The target is a Roadblock/LAMTOR2 domain-containing protein from Myxococcia.

Target sequence: MNSTARSPIRVTPLPRPGRRVAERRKQRSKGTGDAIELALSAAAQGSDLDVVLIADDYGMLVASSSTDLDLEMLAAITPIVSRGRAKATIKRNGEHRDLSVKSIKVLGETLHVAALGGQPSTRALGVMRSVTAARRILG

Starting nanobody, numbered sequentially along the chain: QWQLVESGGGLVQAGGSLRLSCTASGFIFSILILGWYRQTAGNEREWVAFILPNGDEVYADSVKGRFTISRDNAKNTVYLQMNSLKPEDTAVYYCAAFDLRTNRMSWGQGTPVTVSS

The two are predicted to dock like this:
């Protein structure tokens, strides 16, 4: 029976080689970047959402709707949320916002479309519209 | 050298409450995403709650309204207050730390929680 708390520390790293992935994304076509952000903003507005974002499986932000929100941390937890029931509640200063996540494959890469706020059914619609846009624009 | 040590697990009746603690050492605590996973026999670990460096709290649907996560940066400690416990909450609870700078997730050894009906 082994219950030793001091066994060698086992870290399950996210697959994050020390590459300059963010710089390669910034070199993507500006037209593609503008198109996806326009589509996500339309989906967010049409479903009354605080934000829609796309993150990769490393938790790096790929694209988002127009927002003043700081998305770095939301992007980082999006792959984690996607592994459970793909839903989470975020609480800040006593206020609650619901997050829904849908994972998709685009050109062999796993992307996570996450939507924050709104009501459950309209948020689900906003997610699916954003998934459709991501497949069309980023594929 | 970094370490996460959980405490506070035990046996509790359904409807009861329990508070888990996790103390971190060897980290820059203020920049961590801190949270809790749980695992039942034969299943993968599932996330339960996280608290972000900016103070945002993130909850799985199964625990929202019943569990509260908090952090005390002066004590390098994250807490999980578990109220209205159900037999379905029975699991080994693991403290987890995610360092945004290195993209590394670190785990404690776990603390068992048993909720009897």
């Amino acid at each position: 029976m082994n219950s030793t708390a001091r066994s060698p520390i086992r870290v399950t790293p996210l697959p994050r080689p020390g590459r300059r992935v963010a710089e390669r994304r910034k070199q993507r076509s500006k037209g593609t970047g503008d198109a996806i952000e326009l589509a996500l903003s339309a989906a967010a507005q049409g479903s009354d959402l605080d934000v829609v974002l796309i993150a990769d499986d490393y938790g790096m932000l790929v694209a988002s709707s127009s927002t003043d929100l700081d998305l770095e941390m939301l992007a980082a937890i999006t792959p984690i949320v996607s592994r459970g029931r793909a839903k989470a509640t975020i609480k800040r200063n006593g206020e609650h916002r619901d997050l829904s996540v849908k994972s998709i494959k685009v050109l062999g890469e796993t992307l996570h479309v996450a939507a924050l706020g709104g009501q459950p059914s309209t948020r689900a619609l906003g997610v699916m519209r954003s998934v459709t846009a991501a497949r069309r624009i980023l594929g | 050298q970094w370490q996460l040590v959980e405490s506070g697990g035990g046996l509790v009746q359904a409807g009861g409450s329990l508070r888990l603690s996790c103390t971190a050492s060897g980290f820059i605590f203020s920049i961590l995403i801190l949270g809790w996973y749980r695992q039942t026999a034969g299943n993968e670990r599932e996330w339960v709650a996280f608290i972000l460096p900016n103070g945002d709290e993130v909850y799985a649907d199964s625990v929202k309204g019943r569990f509260t996560i908090s952090r005390d940066n002066a004590k390098n400690t994250v807490y999980l207050q578990m109220n209205s416990l159900k037999p379905e909450d029975t699991a080994v609870y693991y403290c987890a730390a995610f360092d945004l700078r290195t993209n590394r997730m670190s785990w404690g050894q776990g603390t068992p929680v048993t909720v009897s009906s």

All structures and outcomes here come from prediction, and no affinity has been measured.

## M105Q

What happens when M105, in the binder's CDR3 loop, becomes glutamine? The mutant ranks about the same, and the starting design remains the parent. Methionine only grazes target I80 and glutamine finds no lasting partner, so there seems to be little to lose.

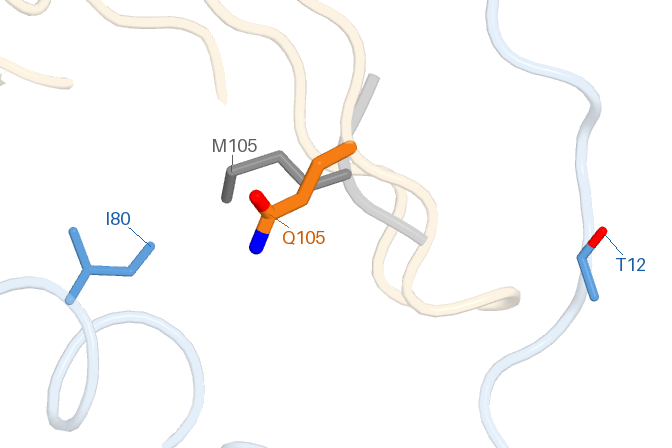
M105Q near target T12 and I80, with the old side chain gray, the new one orange and target residues blue. Throughout, dashed lines are the polar contacts of just the one model drawn; a bond that most other predictions lack is treated as absent in the text.

## R104K

Does the neighbouring swap R104K make a difference? Computed binding holds level, and the parent stays. Arginine just brushes target V11, while lysine keeps the charge but has no consistent contact. Although the pose shifts, this position appears peripheral.

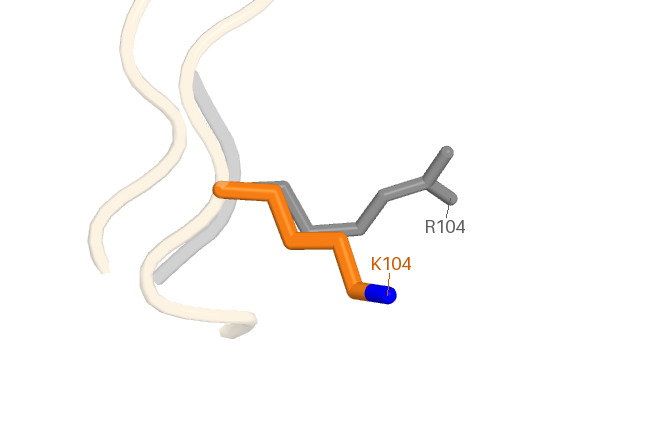
R104K, with the old binder overlaid on the new pose and no target residue near enough to draw.

## E57P

What does proline do in CDR2, as E57P? It ranks far worse. E57 rests against target K91 and forms a backbone-to-backbone hydrogen bond with it, whereas the mutant cannot be placed reliably on the target. Proline lacks an amide hydrogen and restricts the backbone, either of which could spoil that pairing.

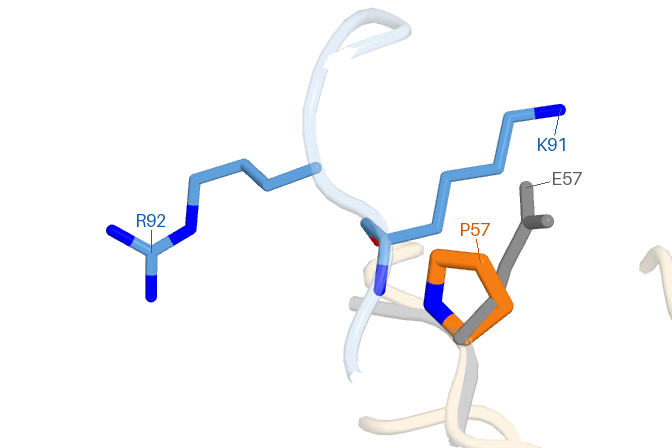
E57P overlaid on the parent's pose, beside target K91 and R92.

## F98Y

How much does a hydroxyl matter in the CDR3 swap F98Y? Computed binding goes up, and this mutant becomes the parent. Phenylalanine lies against target L14; tyrosine instead hydrogen-bonds to the backbone of target Y58. The hydroxyl probably gives CDR3 an anchor on that target loop.

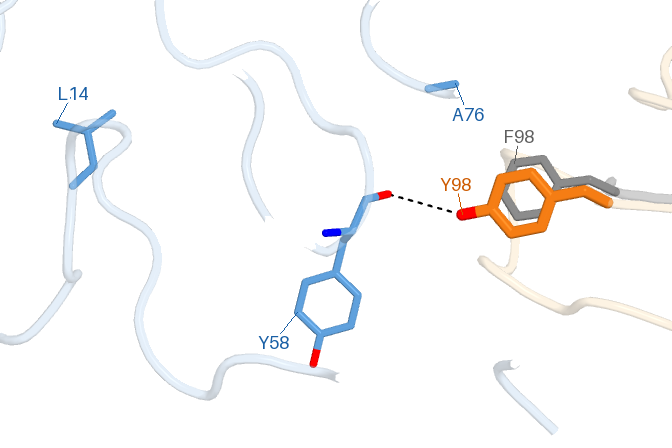
F98Y among target L14, Y58 and A76.

## N103R

And a longer, charged side chain in CDR3, through N103R? The mutant ranks better, so the swap is carried forward. Asparagine only skims target Y58, but arginine hydrogen-bonds to the backbone of target G59, plausibly thanks to its reach. Elsewhere, binder K64 settles against target T89, while binder L100 leaves target A76.

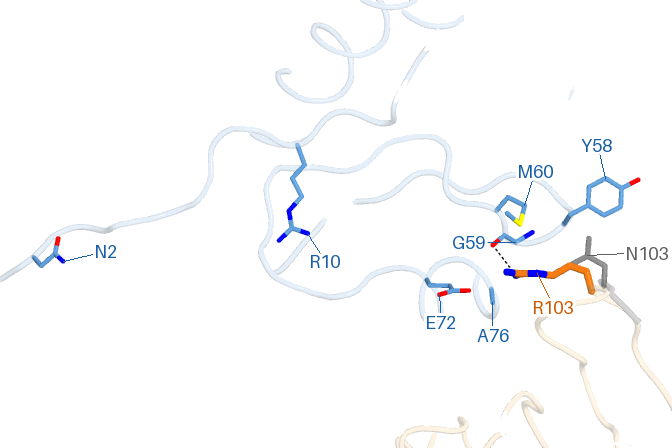
N103R with nearby target residues including Y58, G59 and M60.

## Y59Q

Does the CDR2 swap Y59Q change anything? Yes, computed binding goes down. Both residues pair their backbone with that of target T89, and binder K64 even regains a salt bridge to target D98. The contacts do not explain the loss, and the parent keeps tyrosine.

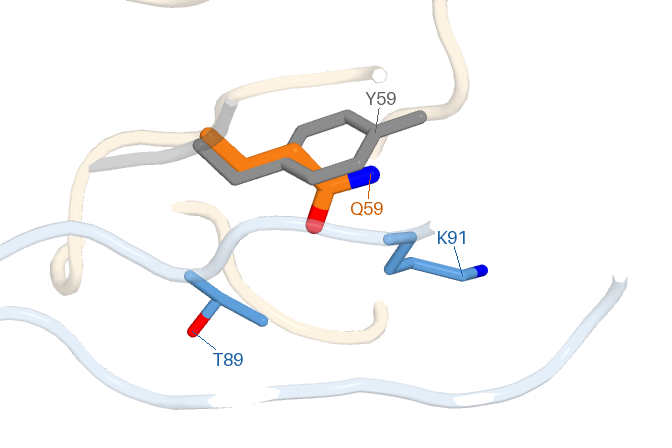
Y59Q beside target T89 and K91, with the old binder overlaid on the new pose.

## V58L

How does a little more bulk fare in CDR2, with V58L? It ranks worse. Valine sits against target I77 and I90; leucine also reaches target V81 and A88, but the pose moves. The extra contacts may come at the price of a poorer overall fit.

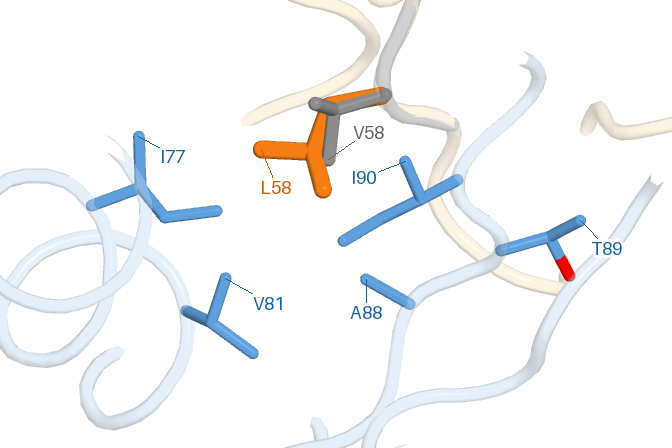
V58L among target I77, V81, A88 and I90, with the old binder overlaid on the new pose.

## F50N

What if a CDR2 ring gives way to a small amide, as in F50N? Computed binding drops. Phenylalanine leans on I80 in a target helix, which asparagine hardly reaches, and binder K64 stops packing against target T89. The greasy isoleucine likely needs a sizeable nonpolar partner.

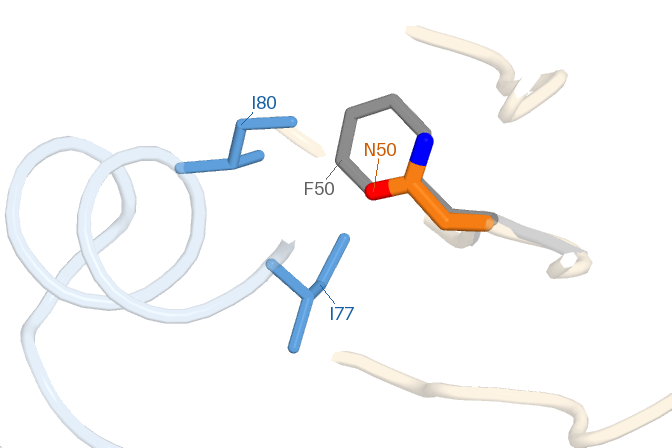
F50N near target I77 and I80, with the old binder overlaid on the new pose.

## R103K

Are the two positive residues in R103K interchangeable? No, lysine ranks worse. The hydrogen bond to the target G59 backbone disappears, leaving only glancing contact with target Y58 and M60. This suggests that the shape and donors of arginine's guanidinium group matter beyond its charge.

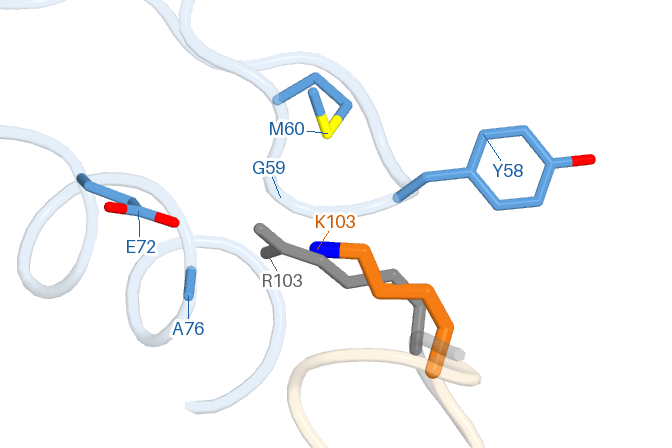
R103K beside target Y58, G59 and M60.

## D56Y

What comes of trading an acid for a ring in CDR2, with D56Y? Computed binding rises, giving a new parent that also carries Y98 and R103. Aspartate touches target I90 and R92, forming a salt bridge with the latter. Tyrosine gives up the bridge but keeps both neighbours and adds target D70 and L74, while binder N54 gains a hydrogen bond to D70. The broader fit apparently outweighs the lost charge pair.

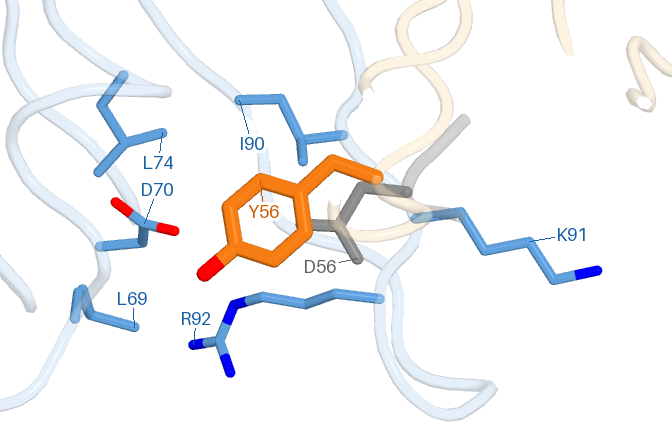
D56Y among target D70, L74, I90 and R92.

## V58F

Would a ring also suit nearby, as V58F? This mutant ranks far worse. Phenylalanine retains valine's contacts with target I77 and I90 and adds target L99, but the binder shifts, and its framework residue W47 loses a hydrogen bond to the target I80 backbone. Together with the leucine result, this points to a space sized for valine.

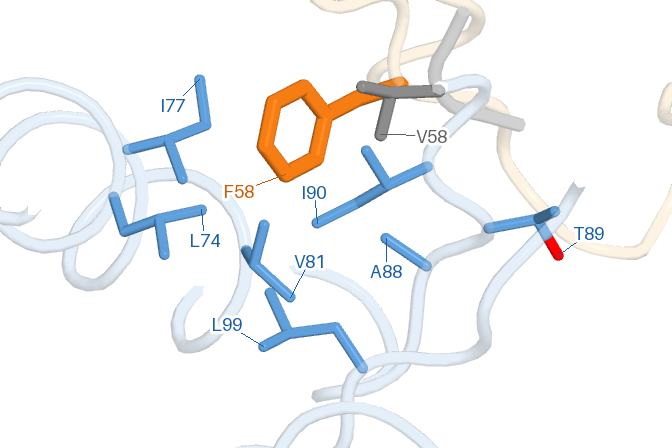
V58F among target residues including I77, I90 and L99.

## R103W

Can tryptophan stand in for arginine, in R103W? Computed binding goes down. In the current parent, R103 hydrogen-bonds to the backbones of target Y58 and G59 and lies against target M60. Tryptophan keeps the Y58 bond and M60 contact and adds target P17, but misses G59. Binder Y98 also loses its bond to target Y58, and both losses may contribute.

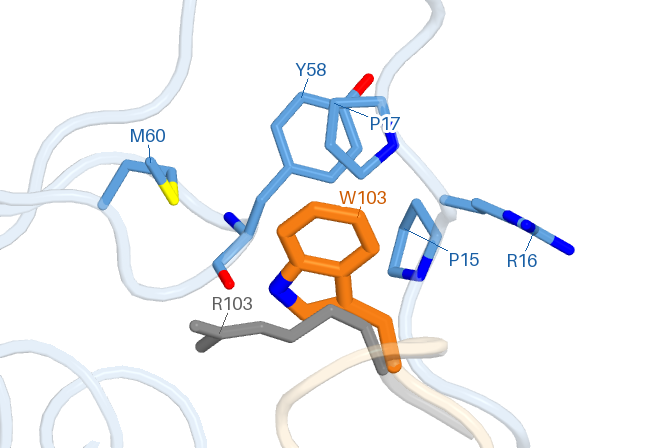
R103W near target P17, Y58 and M60, with the old binder overlaid on the new pose.

## Y56G

What follows when Y56G removes a side chain altogether? Computed binding falls sharply. Tyrosine's packing against target D70, L74, I90 and R92 dwindles to faint contact with K91 and R92, and the pose changes. Binder N54 trades its D70 bond for contact with R92, while binder L52 and L100 part from target I77 and M73, respectively. The ring seems to help seat the wider interface.

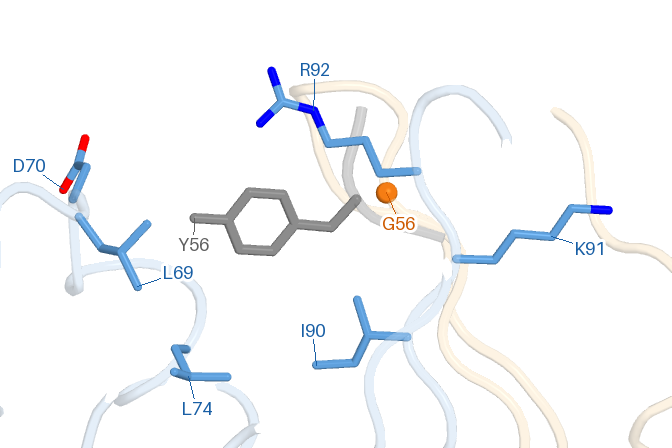
Y56G with target D70, L74, I90, K91 and R92.

## L52Y

How does the CDR2 swap L52Y compare with the parent? It ranks far worse. Leucine nestles against M73 and I77 on the target helix, whereas the mutant yields no trustworthy arrangement. Tyrosine may be too bulky or polar here, though there are no reliable contacts to confirm it.

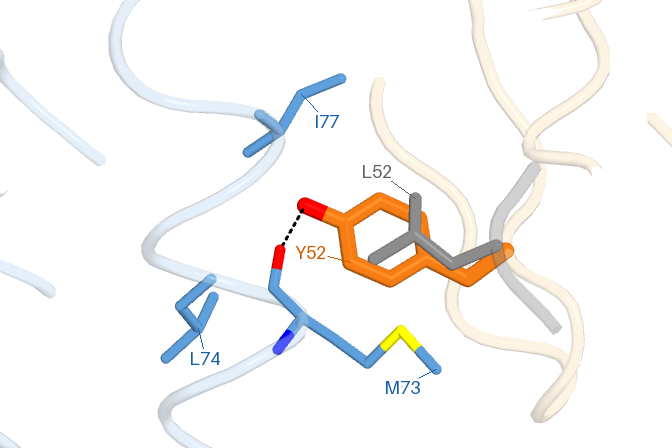
L52Y beside target M73, L74 and I77.

## L100P

What does stiffening CDR3 with L100P do? Computed binding goes down steeply. Leucine contacts target M73, while proline has no stable partner. Binder N54 and R103 lose their hydrogen bonds to target D70 and Y58, respectively, although R103 now packs against Y58 and binder I33 against target I77. Proline probably reshapes the loop as well as removing a hydrophobic contact.

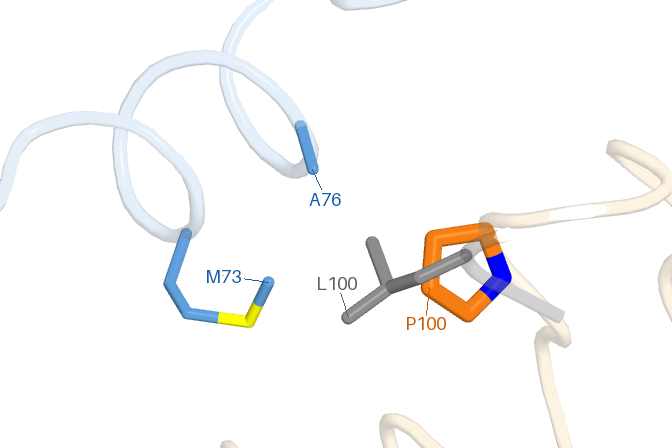
L100P near target M73 and A76.

## R103Y

Does a ring with a hydroxyl serve in R103Y? The mutant ranks worse. Tyrosine rests against target R16 and Y58 in an altered pose, without arginine's bonds to the Y58 and G59 backbones. Packing appears to be a poor substitute for them.

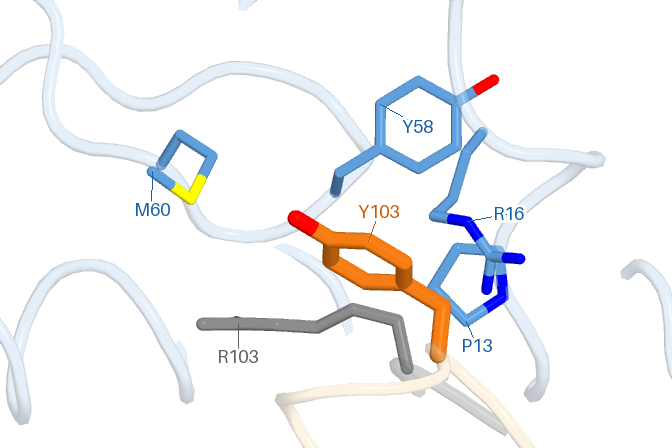
R103Y near target R16, Y58 and M60, with the old binder overlaid on the new pose.

## R103M

What about a flexible, uncharged chain, with R103M? Computed binding declines. Methionine touches target Y58 but cannot donate arginine's hydrogen bonds, and binder Y98 loses its own bond to that loop. Binder L100 gains contact with target A76, seemingly too little to compensate.

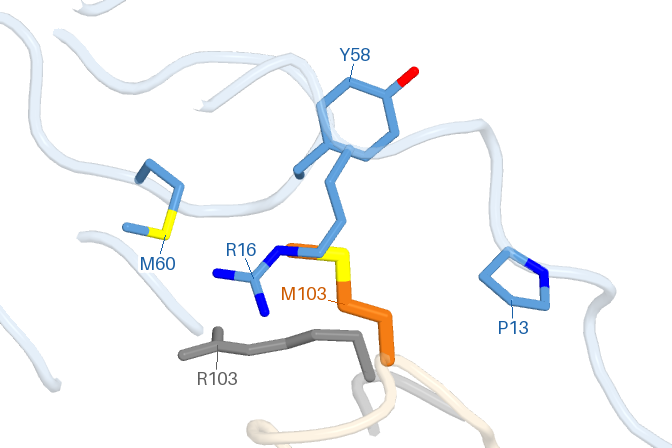
R103M near target Y58 and M60, with the old binder overlaid on the new pose.

## R103S

Can a small polar residue do the job, as R103S? It ranks worse, so arginine stays. Serine merely grazes target P15 and is presumably too short to reach arginine's partners. Binder W47 and Y98 also lose their bonds to the backbones of target I80 and Y58, respectively.

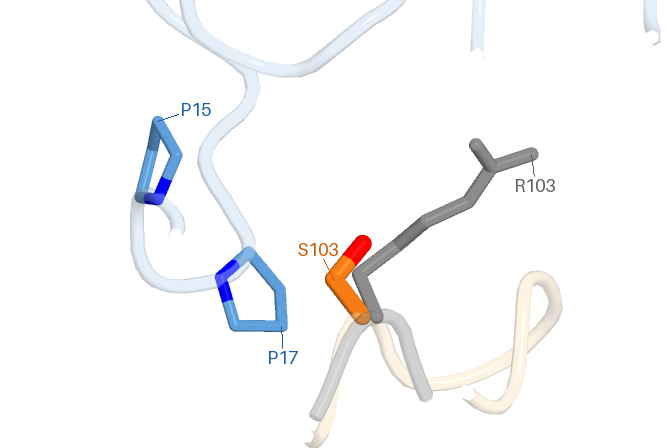
R103S near target P15 and P17, with the old binder overlaid on the new pose.

## What this target wants

The best design combines D56Y, F98Y and N103R. It ranks far better than the start, and its interface is predicted with confidence.

Final sequence: QWQLVESGGGLVQAGGSLRLSCTASGFIFSILILGWYRQTAGNEREWVAFILPNGYEVYADSVKGRFTISRDNAKNTVYLQMNSLKPEDTAVYYCAAYDLRTRRMSWGQGTPVTVSS

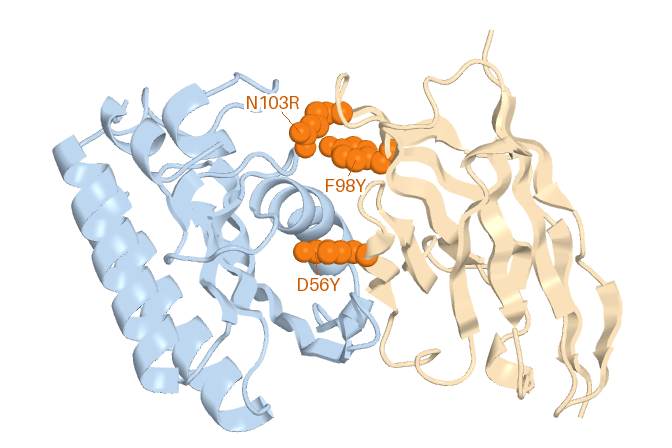
The final complex, with the target pale blue, the binder pale orange and the side chains changed by D56Y, F98Y and N103R as orange spheres.

The predictions favor well-fitted hydrophobic side chains over the target's helical M73, I77, I80 and V81. On the binder, that means phenylalanine at 50, leucines at 52 and 100, and a compact valine at 58, supported by W47, P53 and M105. Alongside them, binder E57 and Y59 pair their backbones with the target strand at K91 and T89, and tyrosine at 56 spans target D70, L74, I90 and R92. Binder N54 and K64 add hydrogen bonds to target D70 and T89.

At the target's Y58–G59 loop, the predictions favor side chains that can hydrogen-bond to the backbone: tyrosine at binder position 98 and arginine at 103, where no alternative tried does as well.

They disfavor proline at binder positions 57 and 100, extra bulk at 52 and 58, and loss of the rings at 50, 56 and 59. Touching more of the target does not by itself raise computed binding, particularly when the pose moves or existing hydrogen bonds give way.